# A helical minibinder against a bacterial mobilisation protein

The starting design is a three-helix minibinder lying along the helices of a bacterial mobilisation protein from Eubacteriales.

Target: MGRDKTFLIRFTEEEFALLEEYAEKDAATHTKKTKEKNISAYIRKCIFSSARQPWELKKELKELSYQVRKIGVNINQAVTKINSGYGSPSDIRMLQQCLADVENRVKGVEMQIEKNYGDNETHAHQSG

Starting design: SAIKKLEPLVQMLLALVKALEKVVKSKKVKKVLKKVKKALKYADKWIDALKNGGDDEDGDDGFDEDEFEEIVDDIEDALEEVANE

The binder's first helix follows the target from Ile92 to Ile113, while its second and third cover the stretch from Leu57 to Val79. Contact is mostly hydrophobic. All structures here are predicted, and each mutation's effect is computed rather than measured. Mutated residues always belong to the binder, and the partners named for them belong to the target.

## The central hydrophobic face

The first candidate has isoleucine in place of Leu13, which touches the target's Leu99, Val102 and Glu103, and phenylalanine in place of Val72, which touches Arg69. It ranks better and becomes the working design. Ile13 keeps the same partners, while Phe72 also reaches Ser65 and Val68. The ring's broader coverage may explain the gain, though neither mutation is tested alone.

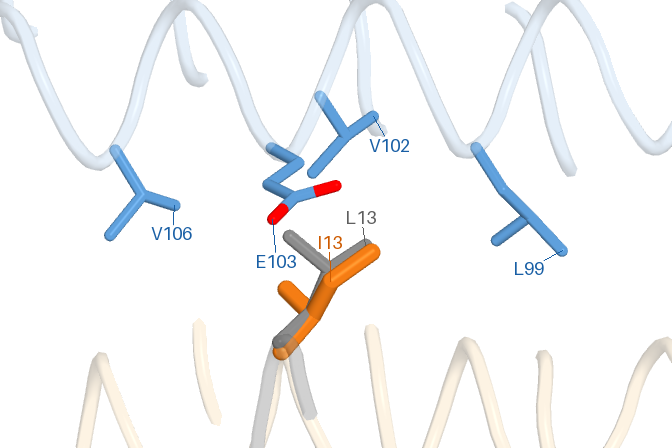
Isoleucine in place of Leu13 near Leu99, Val102 and Glu103, with the old side chain gray, the new one orange and target residues blue. In every panel, a dashed line is a polar contact in that particular model; only those that persist from model to model count as bonds in the text.

Next come leucine in place of Ile13, phenylalanine in place of Leu40 (against the target's Val68), and tryptophan in place of Phe68 (against Arg69 and Gly72). Predicted affinity falls. Phe40 and Trp68 gain contacts, including a hydrogen bond from Trp68 to Arg69's backbone, but Leu13 misses Leu99. The extra bulk may unsettle the fit.

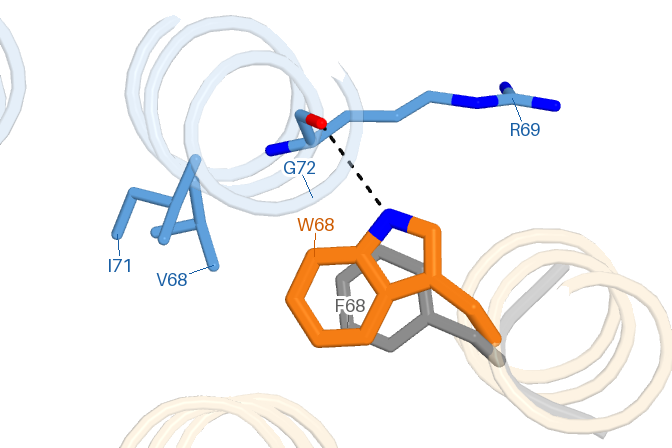
Tryptophan in place of Phe68, with target Val68, Arg69, Ile71 and Gly72.

With threonine in place of Ile13 and methionine in place of Leu40, the same central contacts are in play. This candidate ranks far worse. Met40 adds Ile71, but Thr13 keeps only Val102, and its helix loses Val106. A small polar residue probably covers this greasy patch poorly.

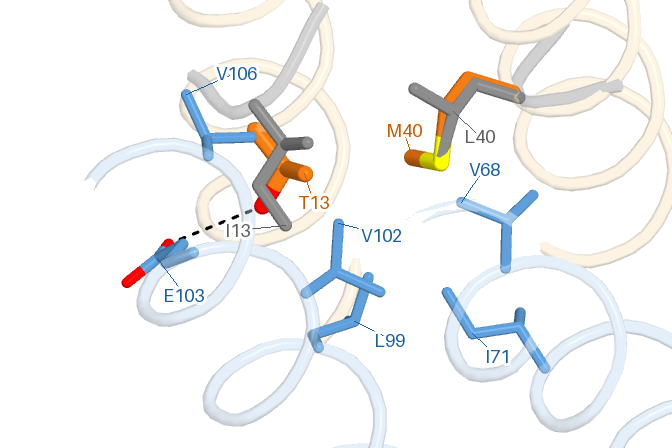
Threonine in place of Ile13 and methionine in place of Leu40, with target Val68, Ile71, Leu99 and Val102.

Another candidate puts lysine in place of Leu20, which meets the target's Glu110 and Ile113, and serine in place of Leu40, beside Val68. Predicted binding is sharply reduced, and no reliable pose emerges. Both mutations remove hydrophobic surface, a plausible cause.

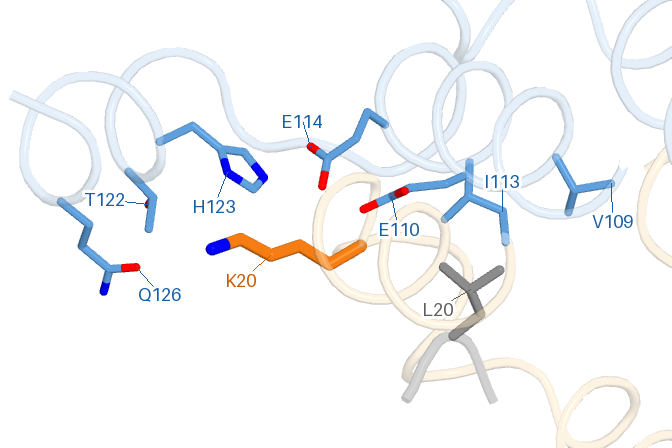
Lysine in place of Leu20, overlaid on the earlier pose near target Val109, Glu110 and Ile113.

## The second and third helices

Leu33 only grazes the target's Leu61, Val109 and Ile113, while the binder's Glu69 forms a salt bridge with Arg69. Tyrosine in place of Leu33 and lysine in place of Glu69 rank far worse, leaving the complex uncertain. Lysine would repel the arginine, and tyrosine may be too bulky.

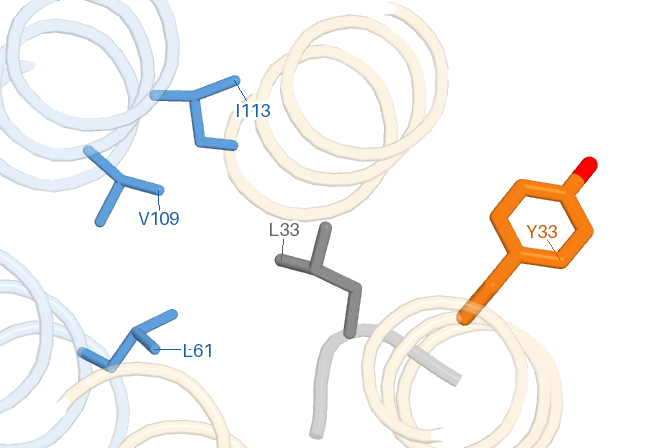
Tyrosine in place of Leu33, overlaid on the earlier pose near target Leu61, Val109 and Ile113.

The next candidate combines isoleucine in place of Leu50 (touching the target's Val79), alanine in place of Gly53 (no stable partner), and valine in place of Ile75 (touching Ser65). Predicted affinity drops steeply, with no dependable placement. The contacts do not explain why such conservative mutations cost so much.

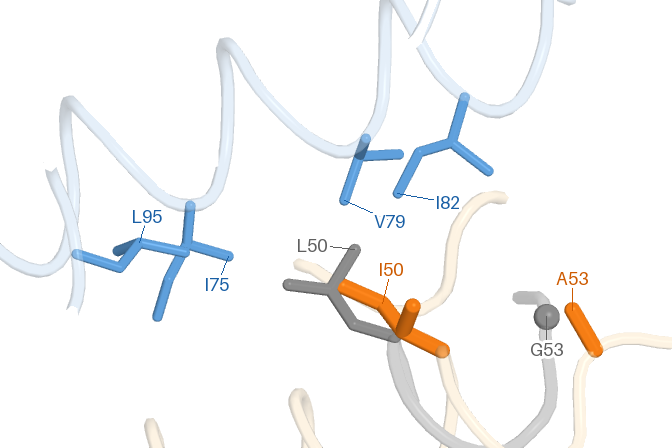
Isoleucine in place of Leu50 and alanine in place of Gly53, with target Ile75, Val79, Ile82 and Leu95.

Now take arginine in place of Leu33, threonine in place of Leu40 and alanine in place of Ile75, residues lying near the target's Leu61, Val68 and Ser65 respectively. The candidate ranks far worse and has no convincing pose. Losing these hydrophobic side chains could weaken both the interface and the binder's own core.

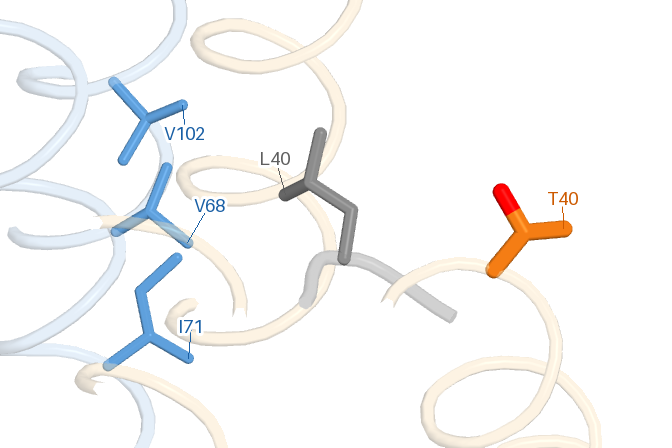
Threonine in place of Leu40, overlaid on the earlier pose near target Val68, Ile71 and Val102.

## The ends and flanks of the interface

Leu6 nestles among the target's Ile92, Leu95, Gln96 and Leu99. Asparagine in place of Leu6 comes with isoleucine in place of Leu50, beside Val79. Predicted binding is greatly reduced. Ile50 gains Ile75 and Ile82, but Asn6 retains only Gln96. Lost hydrophobic contact is a likely cause, although Ile50 has appeared in a steep drop before.

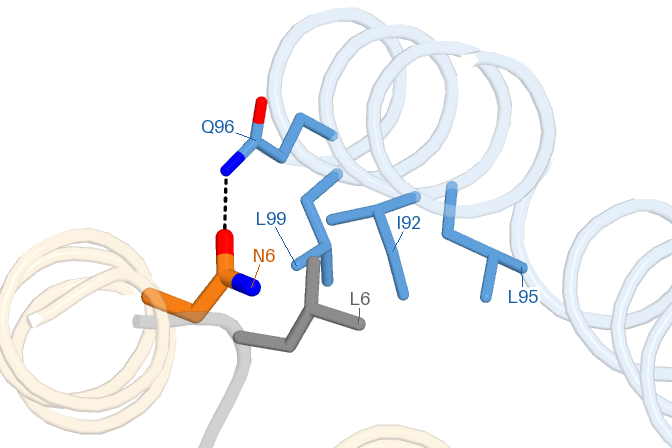
Asparagine in place of Leu6, with target Ile92, Leu95, Gln96 and Leu99.

Another candidate has leucine in place of Ile13 (by the target's Leu99), asparagine in place of Glu69 (paired with Arg69), and leucine in place of Phe72 (spanning Ser65, Val68 and Arg69). It ranks far worse. Leu13 keeps its partners, but the salt bridge disappears and Leu72 touches only Arg69, suggesting that the damage lies around that arginine.

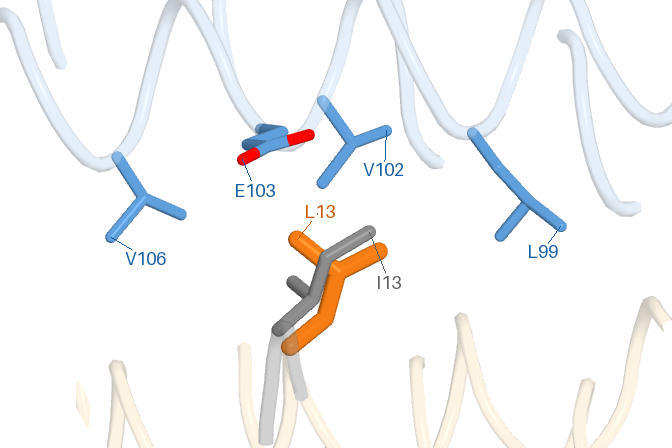
Leucine in place of Ile13, with target Leu99, Val102, Glu103 and Val106.

Tyrosine in place of Lys25, which brushes the target's Tyr117, accompanies aspartate in place of Glu69, Arg69's partner. Predicted affinity falls. Tyr25 reaches Tyr117 and Glu121, and Asp69 keeps the bridge. However, the binder's Val24 loses Tyr117 and its Glu80 loses a bridge to Lys58, which may offset the new contacts.

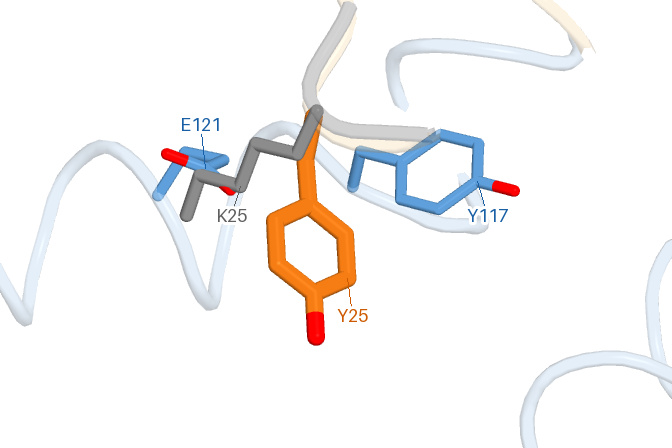
Tyrosine in place of Lys25, with target Tyr117 and Glu121.

Alanine in place of Ser26, which touches the target's Tyr117, is paired with arginine in place of Leu79, which rests against Lys58, Leu61 and Lys62. The ranking is far worse and the pose unresolved. A positive charge between lysines is the natural suspect.

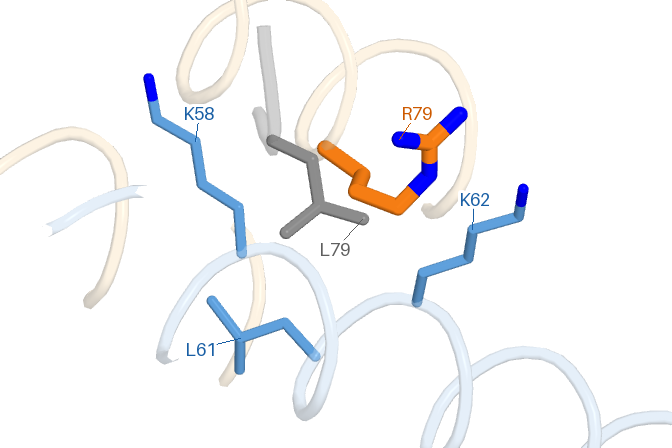
Arginine in place of Leu79, with target Lys58, Leu61 and Lys62.

With tyrosine in place of Phe63 (on the target's Gly72) and leucine in place of Ala83 (on Lys58), predicted binding is reduced. Leu83 keeps its partner, and Tyr63 hydrogen-bonds to Gly72's backbone while touching Ile75, Asn76 and Val79. The binder's Leu6 loses Leu99, and its Val24 and Ser26 lose Tyr117, so local gains may cost fit elsewhere.

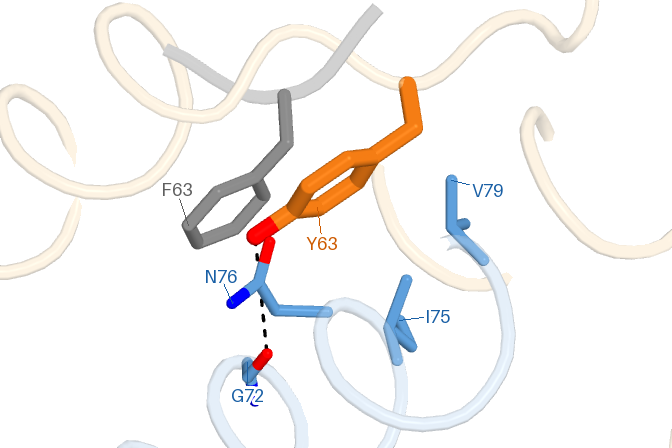
Tyrosine in place of Phe63, with target Gly72, Ile75, Asn76 and Val79.

## The first helix and its neighbours

The following candidate has glutamate in place of Ala2 (touching the target's Ile92), arginine in place of Leu16 (touching Val106), and tryptophan in place of Phe68 (touching Arg69 and Gly72). It ranks better and becomes the working design.

Glu2 adds a hydrogen bond to Gln96. Arg16 keeps Val106 while forming salt bridges with Glu103 and Glu110, and Trp68 adds Val68 and bonds to Arg69's backbone. Arginine plausibly suits its site because its hydrocarbon stem covers the valine while its tip reaches the acids. No mutation can take sole credit, and Trp68 also appeared in a candidate that ranked worse.

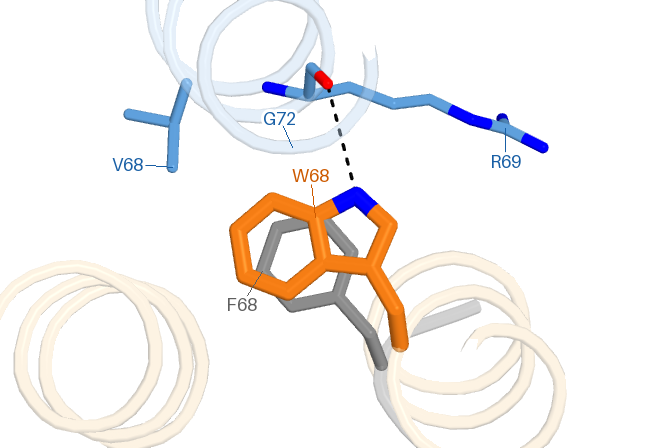
Tryptophan in place of Phe68, with target Val68, Arg69 and Gly72.

Then come isoleucine in place of Val17 (skimming the target's Val106), leucine in place of Phe63 (against Gly72 and Asn76), and glycine in place of Leu79 (against Leu61 and Lys62, with a backbone hydrogen bond to Lys58). Predicted binding is essentially unchanged, so the working design stays. Ile17 settles against Val106, while Leu63 and Gly79 make little contact. Either those larger side chains are dispensable or gains elsewhere compensate.

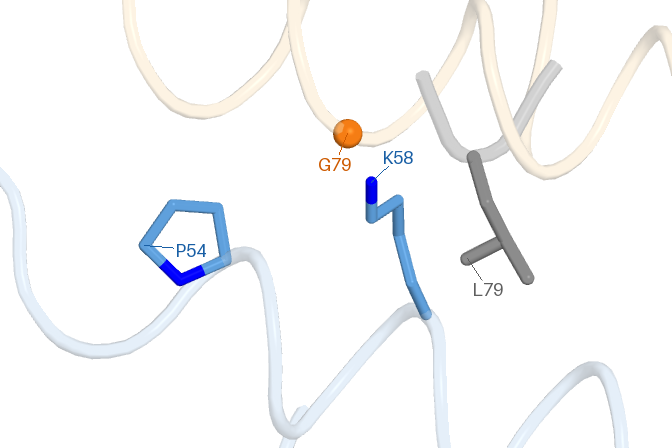
Glycine in place of Leu79 near target Pro54 and Lys58, with the old binder overlaid on the new pose.

Glutamate in place of Leu20 (against the target's Val109, Glu110 and Ile113) is combined with tyrosine in place of Val29 (against Leu57) and glutamate in place of Phe63 (against Gly72 and Asn76). Predicted affinity falls sharply and the binder shifts. Tyr29 adds Leu61, Glu63 finds no lasting partner, and Glu20 sits close to Glu110, where repulsion probably contributes.

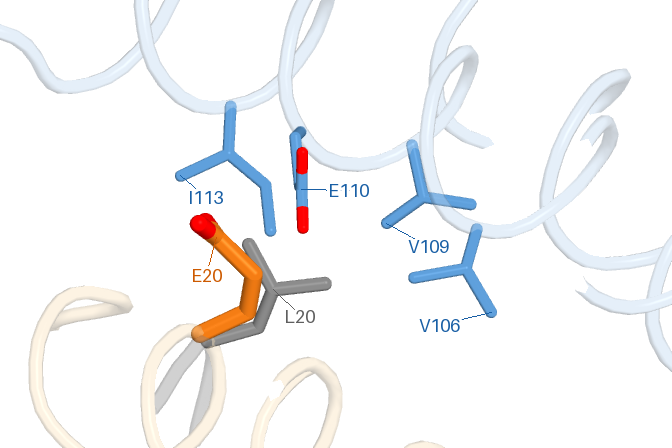
Glutamate in place of Leu20, with target Val109, Glu110 and Ile113.

A candidate with glutamine in place of Lys25 (on the target's Tyr117) and phenylalanine in place of Ala43 (just reaching Ile71 and Ile75) ranks worse. Gln25 keeps its partner, and Phe43 meets Ile71, Ile75 and Leu99. The binder's Leu40 and Ile47 lose their contacts, suggesting that the ring props the helices apart.

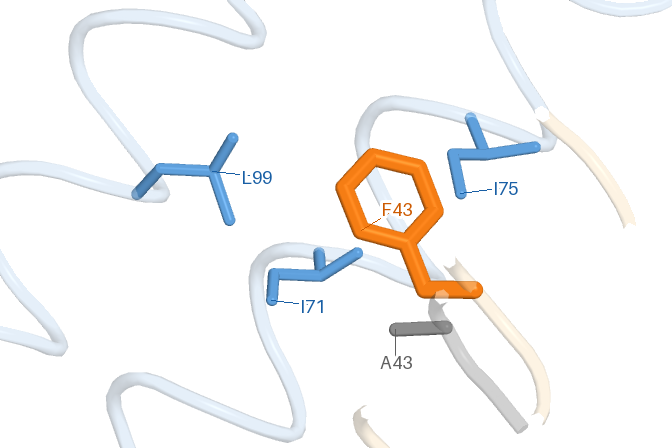
Phenylalanine in place of Ala43, with target Ile71, Ile75 and Leu99.

Next are arginine in place of Glu2 (bonded to the target's Gln96), valine in place of Leu20 (by Val109, Glu110 and Ile113), and isoleucine in place of Val24 (by Ile113 and Tyr117). Predicted binding is reduced. Arg2 loses the hydrogen bond, Val20 keeps only Glu110, and Ile24 misses Tyr117. Both ends of the helix seem less well anchored.

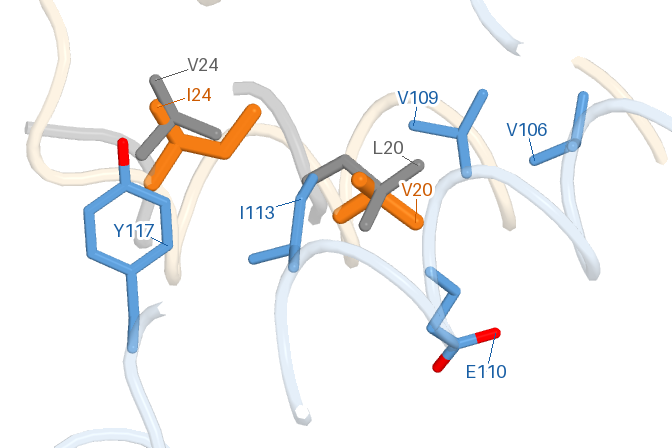
Valine in place of Leu20 and isoleucine in place of Val24, with target Val109, Glu110, Ile113 and Tyr117.

Phenylalanine in place of Leu6 (in the target's Ile92 to Leu99 patch) joins lysine in place of Glu69 (paired with Arg69) and tryptophan in place of Phe72 (on Val68 and Arg69). This ranks far worse, with no trustworthy pose. Charge reversal is again suspect, though the larger rings may also crowd the interface.

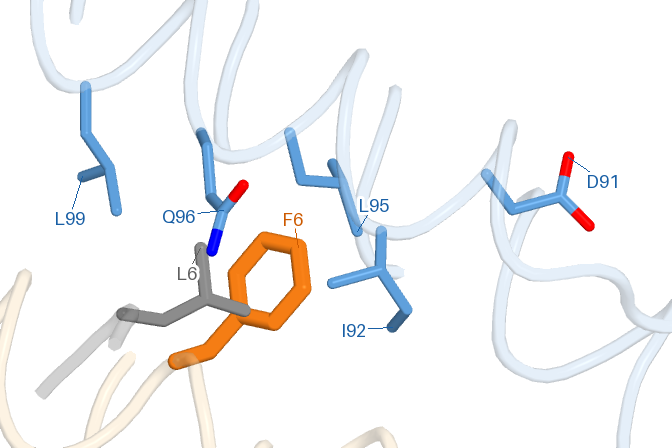
Phenylalanine in place of Leu6, with target Ile92, Leu95, Gln96 and Leu99.

## What this target wants

The best design carries Glu2, Ile13, Arg16, Trp68 and Phe72. It ranks better than the start, and its interface is confidently predicted.

Final design: SEIKKLEPLVQMILARVKALEKVVKSKKVKKVLKKVKKALKYADKWIDALKNGGDDEDGDDGFDEDEWEEIFDDIEDALEEVANE

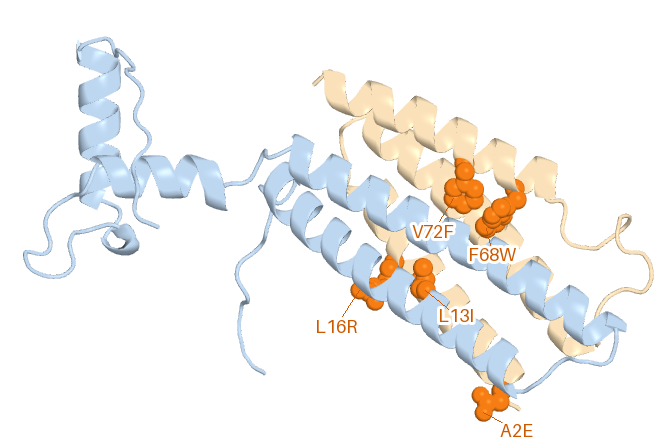
The final complex, with the target pale blue, the binder pale orange and mutated side chains as orange spheres.

Although mutations were always tested in groups, the predictions favor medium-sized aliphatic side chains at binder positions 6, 13, 20 and 40, covering the target's Leu95, Leu99, Val102, Ile113 and Val68. Around that core they favor aromatic rings at 68 and 72, glutamate at 69 facing the target's Arg69, arginine at 16 between its Glu103 and Glu110, and perhaps glutamate at 2 for its Gln96.

They disfavor polar residues in the core, extra bulk at binder positions 33, 40 and 43, and like charges facing each other, as with lysine at 69, arginine at 79 or glutamate at 20.